Side-chain replacements in a minibinder against an IrrE-like domain

Our target is an IrrE N-terminal-like domain-containing protein, possibly just one domain of it. Its site is a mostly helical surface where hydrophobic side chains lie among polar and charged ones.

The target sequence: MDDLLRLVEAQGLRVIERRGRTLGGYDHASRSIRLDPGMSARTRRSVLAHELGHATLGHTVTTTAALRRRQERQADAWAARLLITPAAYAAAEALRGTHRASLAFELGVTIELVIAFQELLQRIGDTTPLDPGMGTRQWAHRFAAA

The starting binder, 68 residues long: SEEDEELIKKAKKAVKEGKLEEVIKLVKEARKNPDVIVQILYRAIQHLPFNDSTQKLIQEIFKILQEN

A model of the two together, with the target as the first chain:
Amino acid sequence: MDDLLRLVEAQGLRVIERRGRTLGGYDHASRSIRLDPGMSARTRRSVLAHELGHATLGHTVTTTAALRRRQERQADAWAARLLITPAAYAAAEALRGTHRASLAFELGVTIELVIAFQELLQRIGDTTPLDPGMGTRQWAHRFAAA
Amino acid sequence: SEEDEELIKKAKKAVKEGKLEEVIKLVKEARKNPDVIVQILYRAIQHLPFNDSTQKLIQEIFKILQEN
């Protein structure tokens, strides 16, 4: 949790603890991150990293649903790259298989960040595409071997 | 400061060129200046491809930042 505070301060971002429709938000115009105060520590860490991703990538308000979904995926990928180590992921996958909720618990992150990390692993892959249902278990093995 | 700006400029170039050893060298030179380290970290996450060596680099930068 406090490991992200240095990133917040270095970018000159404000953190505001306030309930809203979502667990968090980033407003580029005011350079502020909103966090719902009722989150568990692990959820808060993932949400804060996600909002830092928006800030770092310069995301602004959009009325286009497709662009908003891309921004959300980019922020999740950014946060996953920050918070999930290849070694921790491989160990979690060995223990829990590829079930996303089990991996999220083991890694101490939200399911969204596990999904984002698995998508990043999918793009690394070998030269042969894998079925979505074959699991990222083989990916974690390959990533660790690299 | 002028020294900080030069370190960031060198780091931007090293990230763009994929010179991972140079990136970590520059982070270690900046270790007393967390704002510089954060700028390097953000560029590395944003611009480097996702693979084992770049993820190890990102994690090392983040670790160095946390030690300050």

All structures and binding outcomes here are computed, and none is measured.

The binder's third helix lies against target L7, Q11 and W78, the following loop reaches target R81 and the patch around L120, and the fourth helix runs from target P86 to D3. Each variant is compared with the parent, meaning the best design so far.

Is the variant with I45E and D52E an improvement over the starting design? No, it is predicted to be a large step backward. Binder I45, in the third helix, rests against target W78 and L82, while binder D52, in the fourth, meets target F143. The variant cannot be placed reliably. Burying a charge at 45 is the likely trouble, though the replacements arrive together.

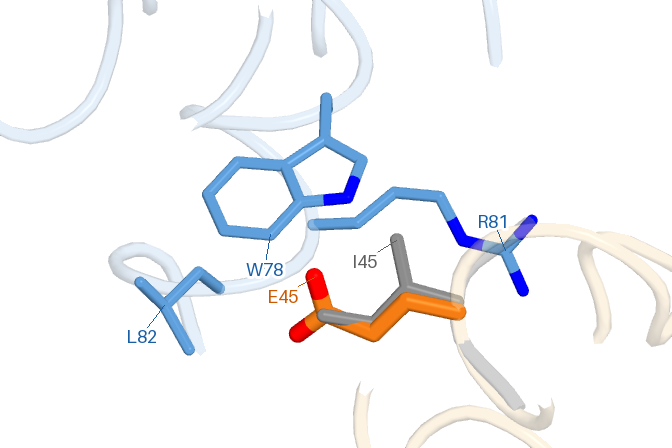
I45E is overlaid on the parent's pose by target W78, R81 and L82, with the old side chain gray, the new one orange and target residues blue. Here and below, any dashes link polar atoms that lie close in one sampled model; the text follows the consensus of the predictions, so the two can differ.

Do Y42F and D52E reduce binding? No, they increase predicted binding, and this variant becomes the parent. In the third helix, binder Y42 hydrogen-bonds to target Q11 and the L7 backbone. F42 gives up those bonds, keeps the ring against target L7, Q11, T56 and W78, and adds L52. This largely hydrophobic pocket may prefer a ring without a hydroxyl. Binder E52 only grazes target A144, but we cannot divide the credit.

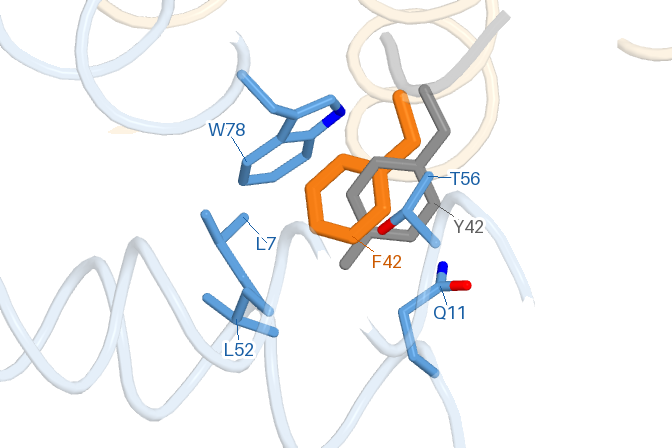
Y42F is shown among target L7, Q11, L52, T56 and W78.

How do E52Y and I58W alter the way the binder recognises the target? Predicted recognition worsens sharply. Both fourth-helix positions make only glancing contact in the parent, binder I58 with target R81, yet no dependable complex emerges. The bulky rings may disturb the binder's own packing.

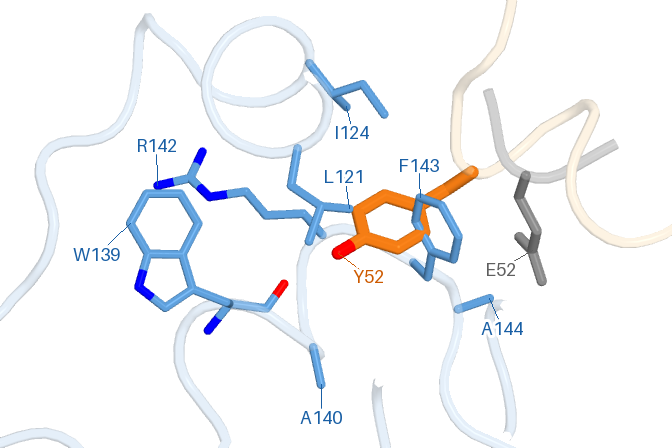
E52Y is overlaid on the parent's pose near target W139, F143 and A144.

Frankly, are V38L and I45W bad news for binding? Yes, predicted binding suffers badly. In the third helix, binder V38 fits against target L7 and A10, and binder I45 against target W78, R81 and L82. Both replacements add bulk, so crowding could explain why the variant finds no convincing position.

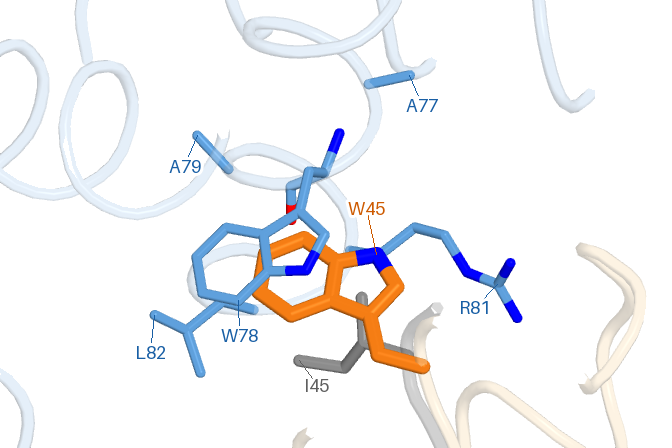
I45W is overlaid on the parent's pose by target W78, R81 and L82.

Consider D35Y with I45L. Does the pair raise, lower or preserve binding? It lowers predicted binding. Binder Y35, early in the third helix, leans more fully on target A10, and binder Q39 gains a hydrogen bond to target Q11. But binder L45 loses target L82, and binder Q46 loses target L57. Leucine and isoleucine are the same size, so branching may matter at 45.

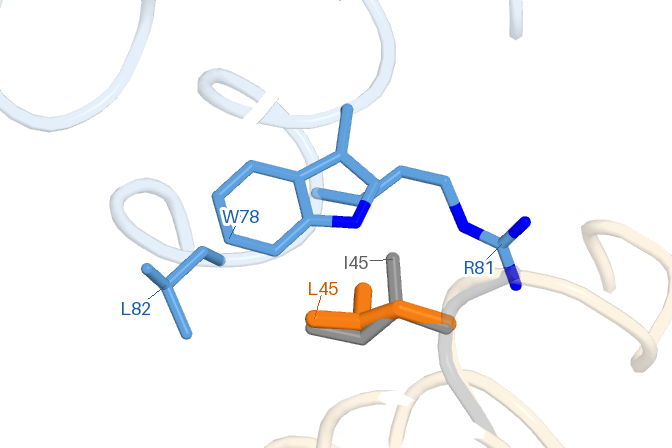
I45L is shown with target W78, R81 and L82.

Is Q59L deleterious to binding? Yes, severely so in the prediction. From the fourth helix, binder Q59 hydrogen-bonds to the backbone of target R81 and L82 and touches T85. With leucine, the binding mode becomes uncertain. A greasy side chain probably makes a poor neighbour for these polar groups.

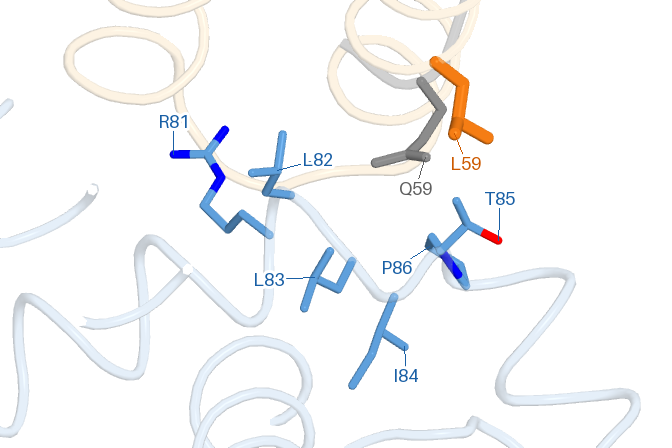
Q59L is shown beside the target stretch from R81 to P86.

Is the I58A variant an improvement over the parent? No, it is a big predicted step backward. Binder I58 merely brushes target R81, and alanine makes no lasting contact. Farther along, binder L65 loses a backbone hydrogen bond to target R6. These changes hardly explain so large a drop, and I58 may instead brace the binder's helices.

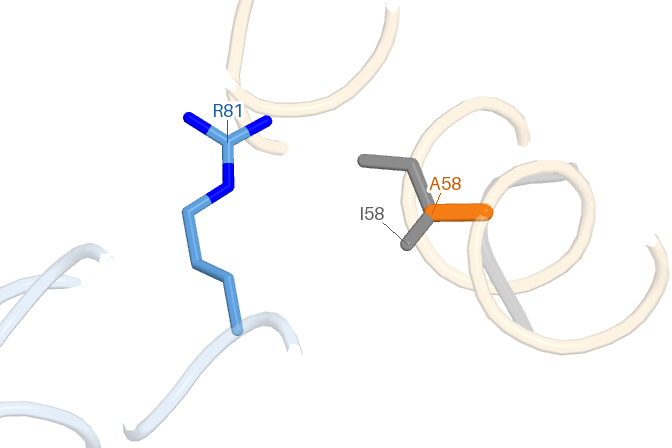
I58A is shown near target R81.

Do D35E, Q46K and Q66R reduce binding? No, computed binding increases, and all three are carried forward. Binder E35 still skims target A10, and binder K46 still meets target L57. At the end of the fourth helix, R66 stays against target D3 without glutamine's hydrogen bond. Elsewhere, binder V38 gains target Q11 while binder L65 loses target R6. Attraction between arginine and aspartate may help, but no replacement is isolated.

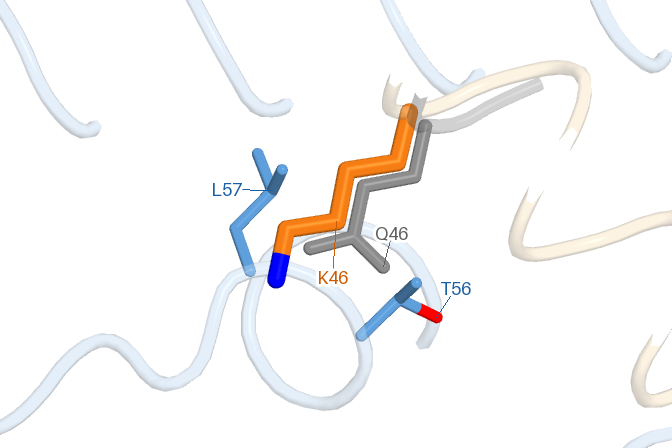
Q46K is shown with target T56 and L57.

How does L65F alter recognition of the target? Modelled recognition improves, giving a new parent. Binder L65, in the fourth helix, touches target L7. F65 keeps that contact, lies against target R6 and makes a backbone hydrogen bond to it. The broader ring seems to cover this edge of the site better, and here the credit belongs to one replacement.

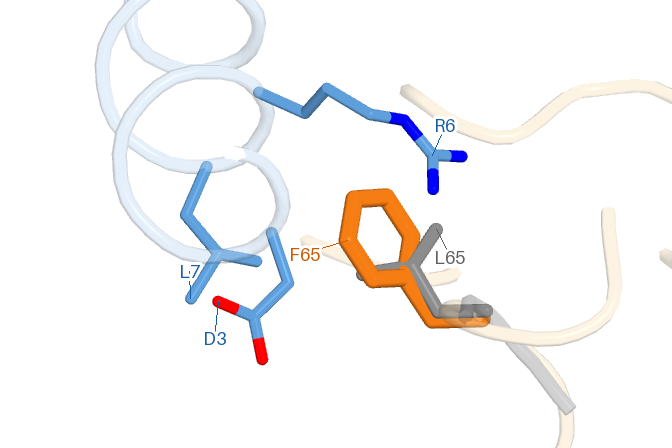
L65F is shown with target D3, R6 and L7.

Is I58Q bad news for binding? Yes, predicted binding suffers greatly. Binder Q58 forms a hydrogen bond to target R81, which isoleucine scarcely reaches, so the contacts do not explain the loss. As with alanine, we may be removing support inside the binder. An added hydrogen bond need not make a better design.

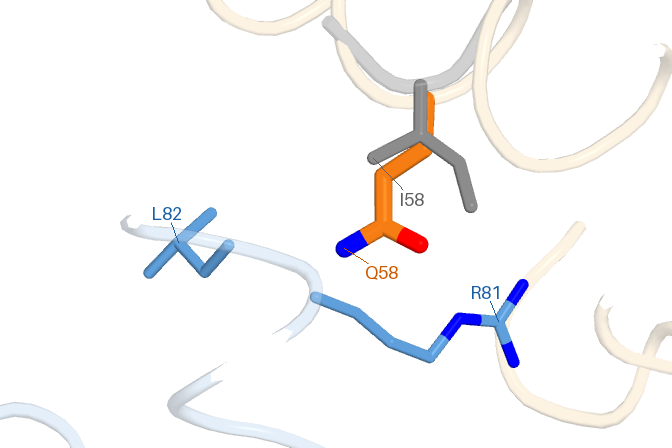
I58Q is shown near target R81 and L82.

Consider E35I with F50W. Does binding rise, fall or hold? It is predicted to fall steeply. Binder F50 extends from the loop onto target R81, F117, L120, L121, I124 and F143. W50 gains target W139 and a hydrogen bond to the L120 backbone, but loses I124 and F143, suggesting that the larger ring seats differently. Binder I35 also has less contact with target A10 than E35 does, so either replacement could contribute.

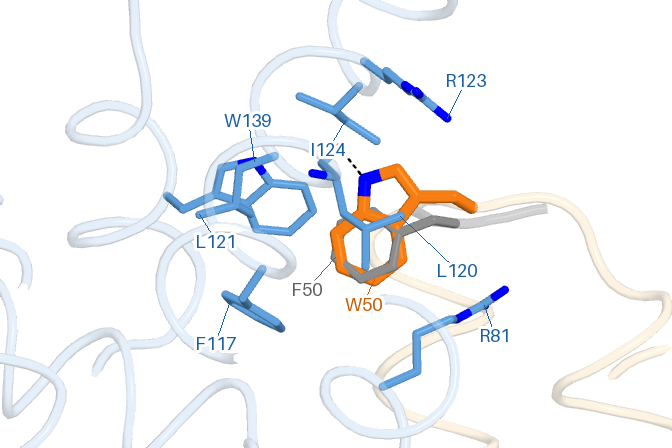
F50W is shown among target R81, F117, L120, L121, I124 and W139.

Are E52D and F65L deleterious to binding? Yes, the prediction is that they are. Both restore starting residues. Binder position 52 trades target F143 for W139, while binder L65 keeps target L7 but loses its packing and hydrogen bond with R6. That agrees with the gain from L65F alone.

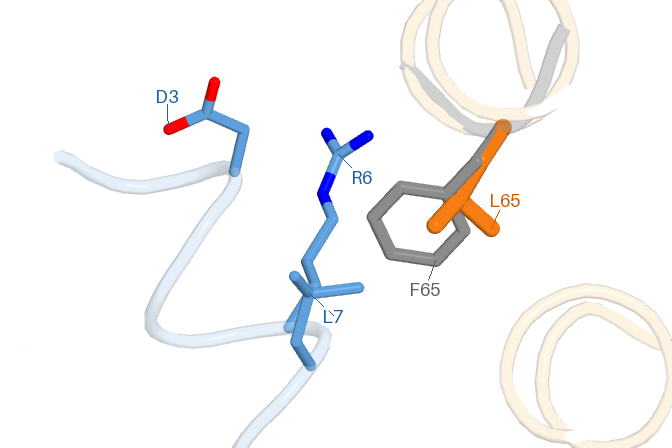
F65L is shown with target D3, R6 and L7.

Does the variant with L48E, F50R and R66K improve on the parent? No, it is computed to be far worse. In the parent, loop residue L48 hydrogen-bonds through its backbone to target R81, binder F50 covers the hydrophobic patch, and binder R66 meets target D3. The variant has no trustworthy placement. A charge on that patch is a plausible cause, though the other replacements may share the blame.

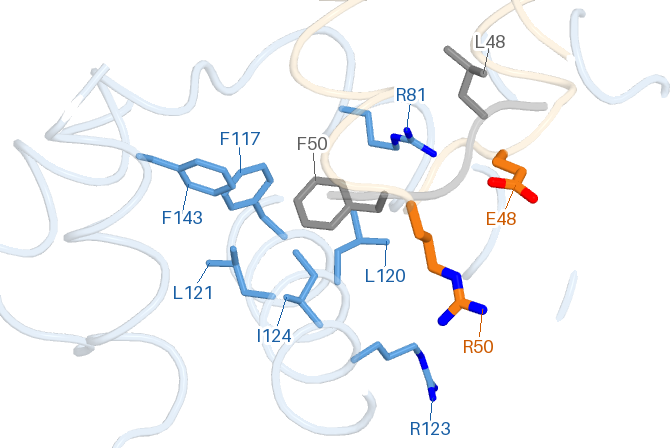
F50R and L48E are overlaid on the parent's pose near target R81, F117, L120, L121 and I124.

Do V38S and Q59E reduce binding? No, they increase predicted binding, and both are kept. Binder S38 exchanges valine's packing against target L7, A10 and Q11 for hydrogen bonds to Q11. Binder E59 stays on target T85 but loses glutamine's bonds to the target backbone. Those bonds are dispensable here, so the trouble with Q59L may be lost polarity. Meanwhile, binder L41 reaches target L82, binder K46 bonds to the target T56 backbone, and binder Q55 swaps a bond to target I84 for one to R81. The gain may come from this wider resettling.

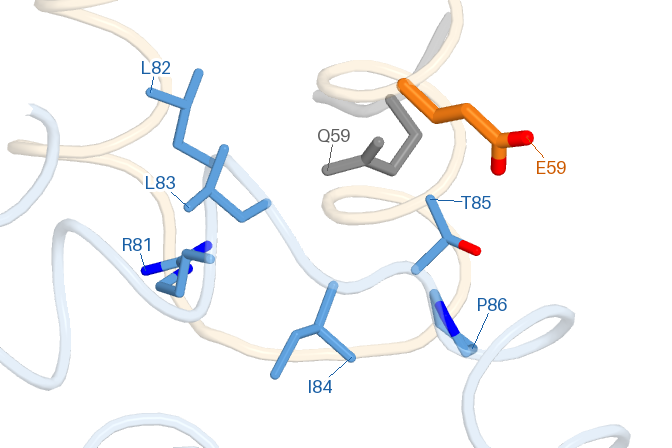
Q59E is shown beside the target stretch from R81 to P86.

How do E35K and F50I alter recognition? It worsens in the model. Binder K35 touches target A10 just as glutamate does. Binder I50 keeps target R81, L120 and I124 but loses F117 and L121, so it is probably too small to span the patch. Around target R81, binder I58 gains contact while binder Q55 loses its bond to the backbone.

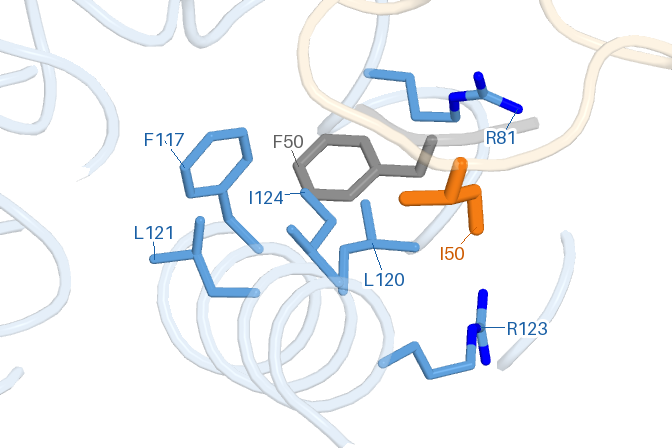
F50I is shown among target R81, F117, L120, L121 and I124.

Are I45L, T54E and I58K bad news for binding? Yes, expected binding suffers heavily. The parent's I45 nestles against target W78, R81 and L82, while its T54 and I58, in the fourth helix, only graze R81. The variant's placement is too uncertain to read contacts from, but the result echoes earlier losses involving 45 and 58.

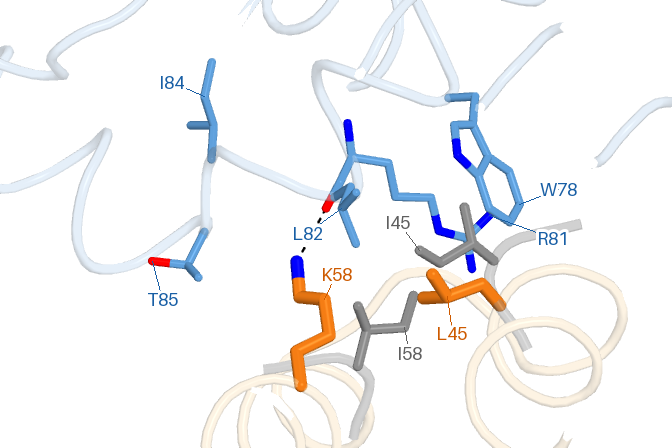
I45L and I58K are overlaid on the parent's pose near target W78, R81, L82, I84 and T85.

The best design is therefore the variant that adds V38S and Q59E. It carries D35E, V38S, Y42F, Q46K, D52E, Q59E, L65F and Q66R, and is predicted to bind far better than the start, with a confidently modelled interface.

Its sequence: SEEDEELIKKAKKAVKEGKLEEVIKLVKEARKNPEVISQILFRAIKHLPFNESTQKLIEEIFKIFREN

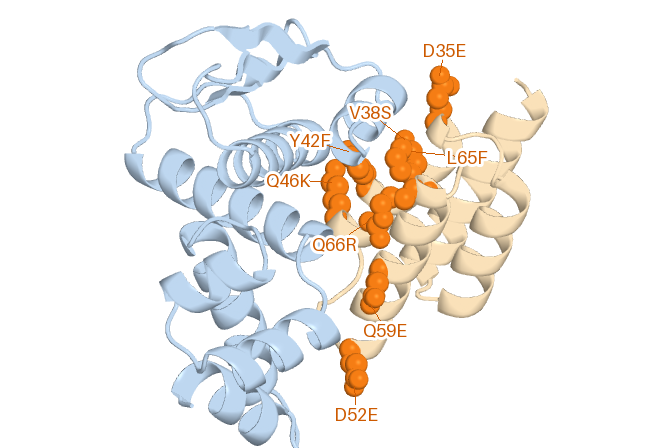
The final complex shows the target in pale blue and the binder in pale orange, with side chains that differ from the start as orange spheres.

So what does this target want from a binder? The predictions favor a hydrophobic framework: binder F42 in the pocket of target L7, L52 and W78, binder L41 and I45 against target L82, binder F50 across target F117, L120, L121 and I124, and binder F62 and F65 over target L7.

Around it they favor polar partners: binder S38 for target Q11, K46 for the target T56 backbone, E59 beside target T85, and R66 in a salt bridge with target D3. Binder Q55 and the loop backbone hold target R81. Among the retained replacements, only F65 shows its benefit alone.

They disfavor leucine at 59 and every replacement tried for I58, however little it touches the target. Variants that give I45 or F50 a charge, more bulk or another shape also fare worse, though always alongside other replacements, so the predictions favor leaving both in place.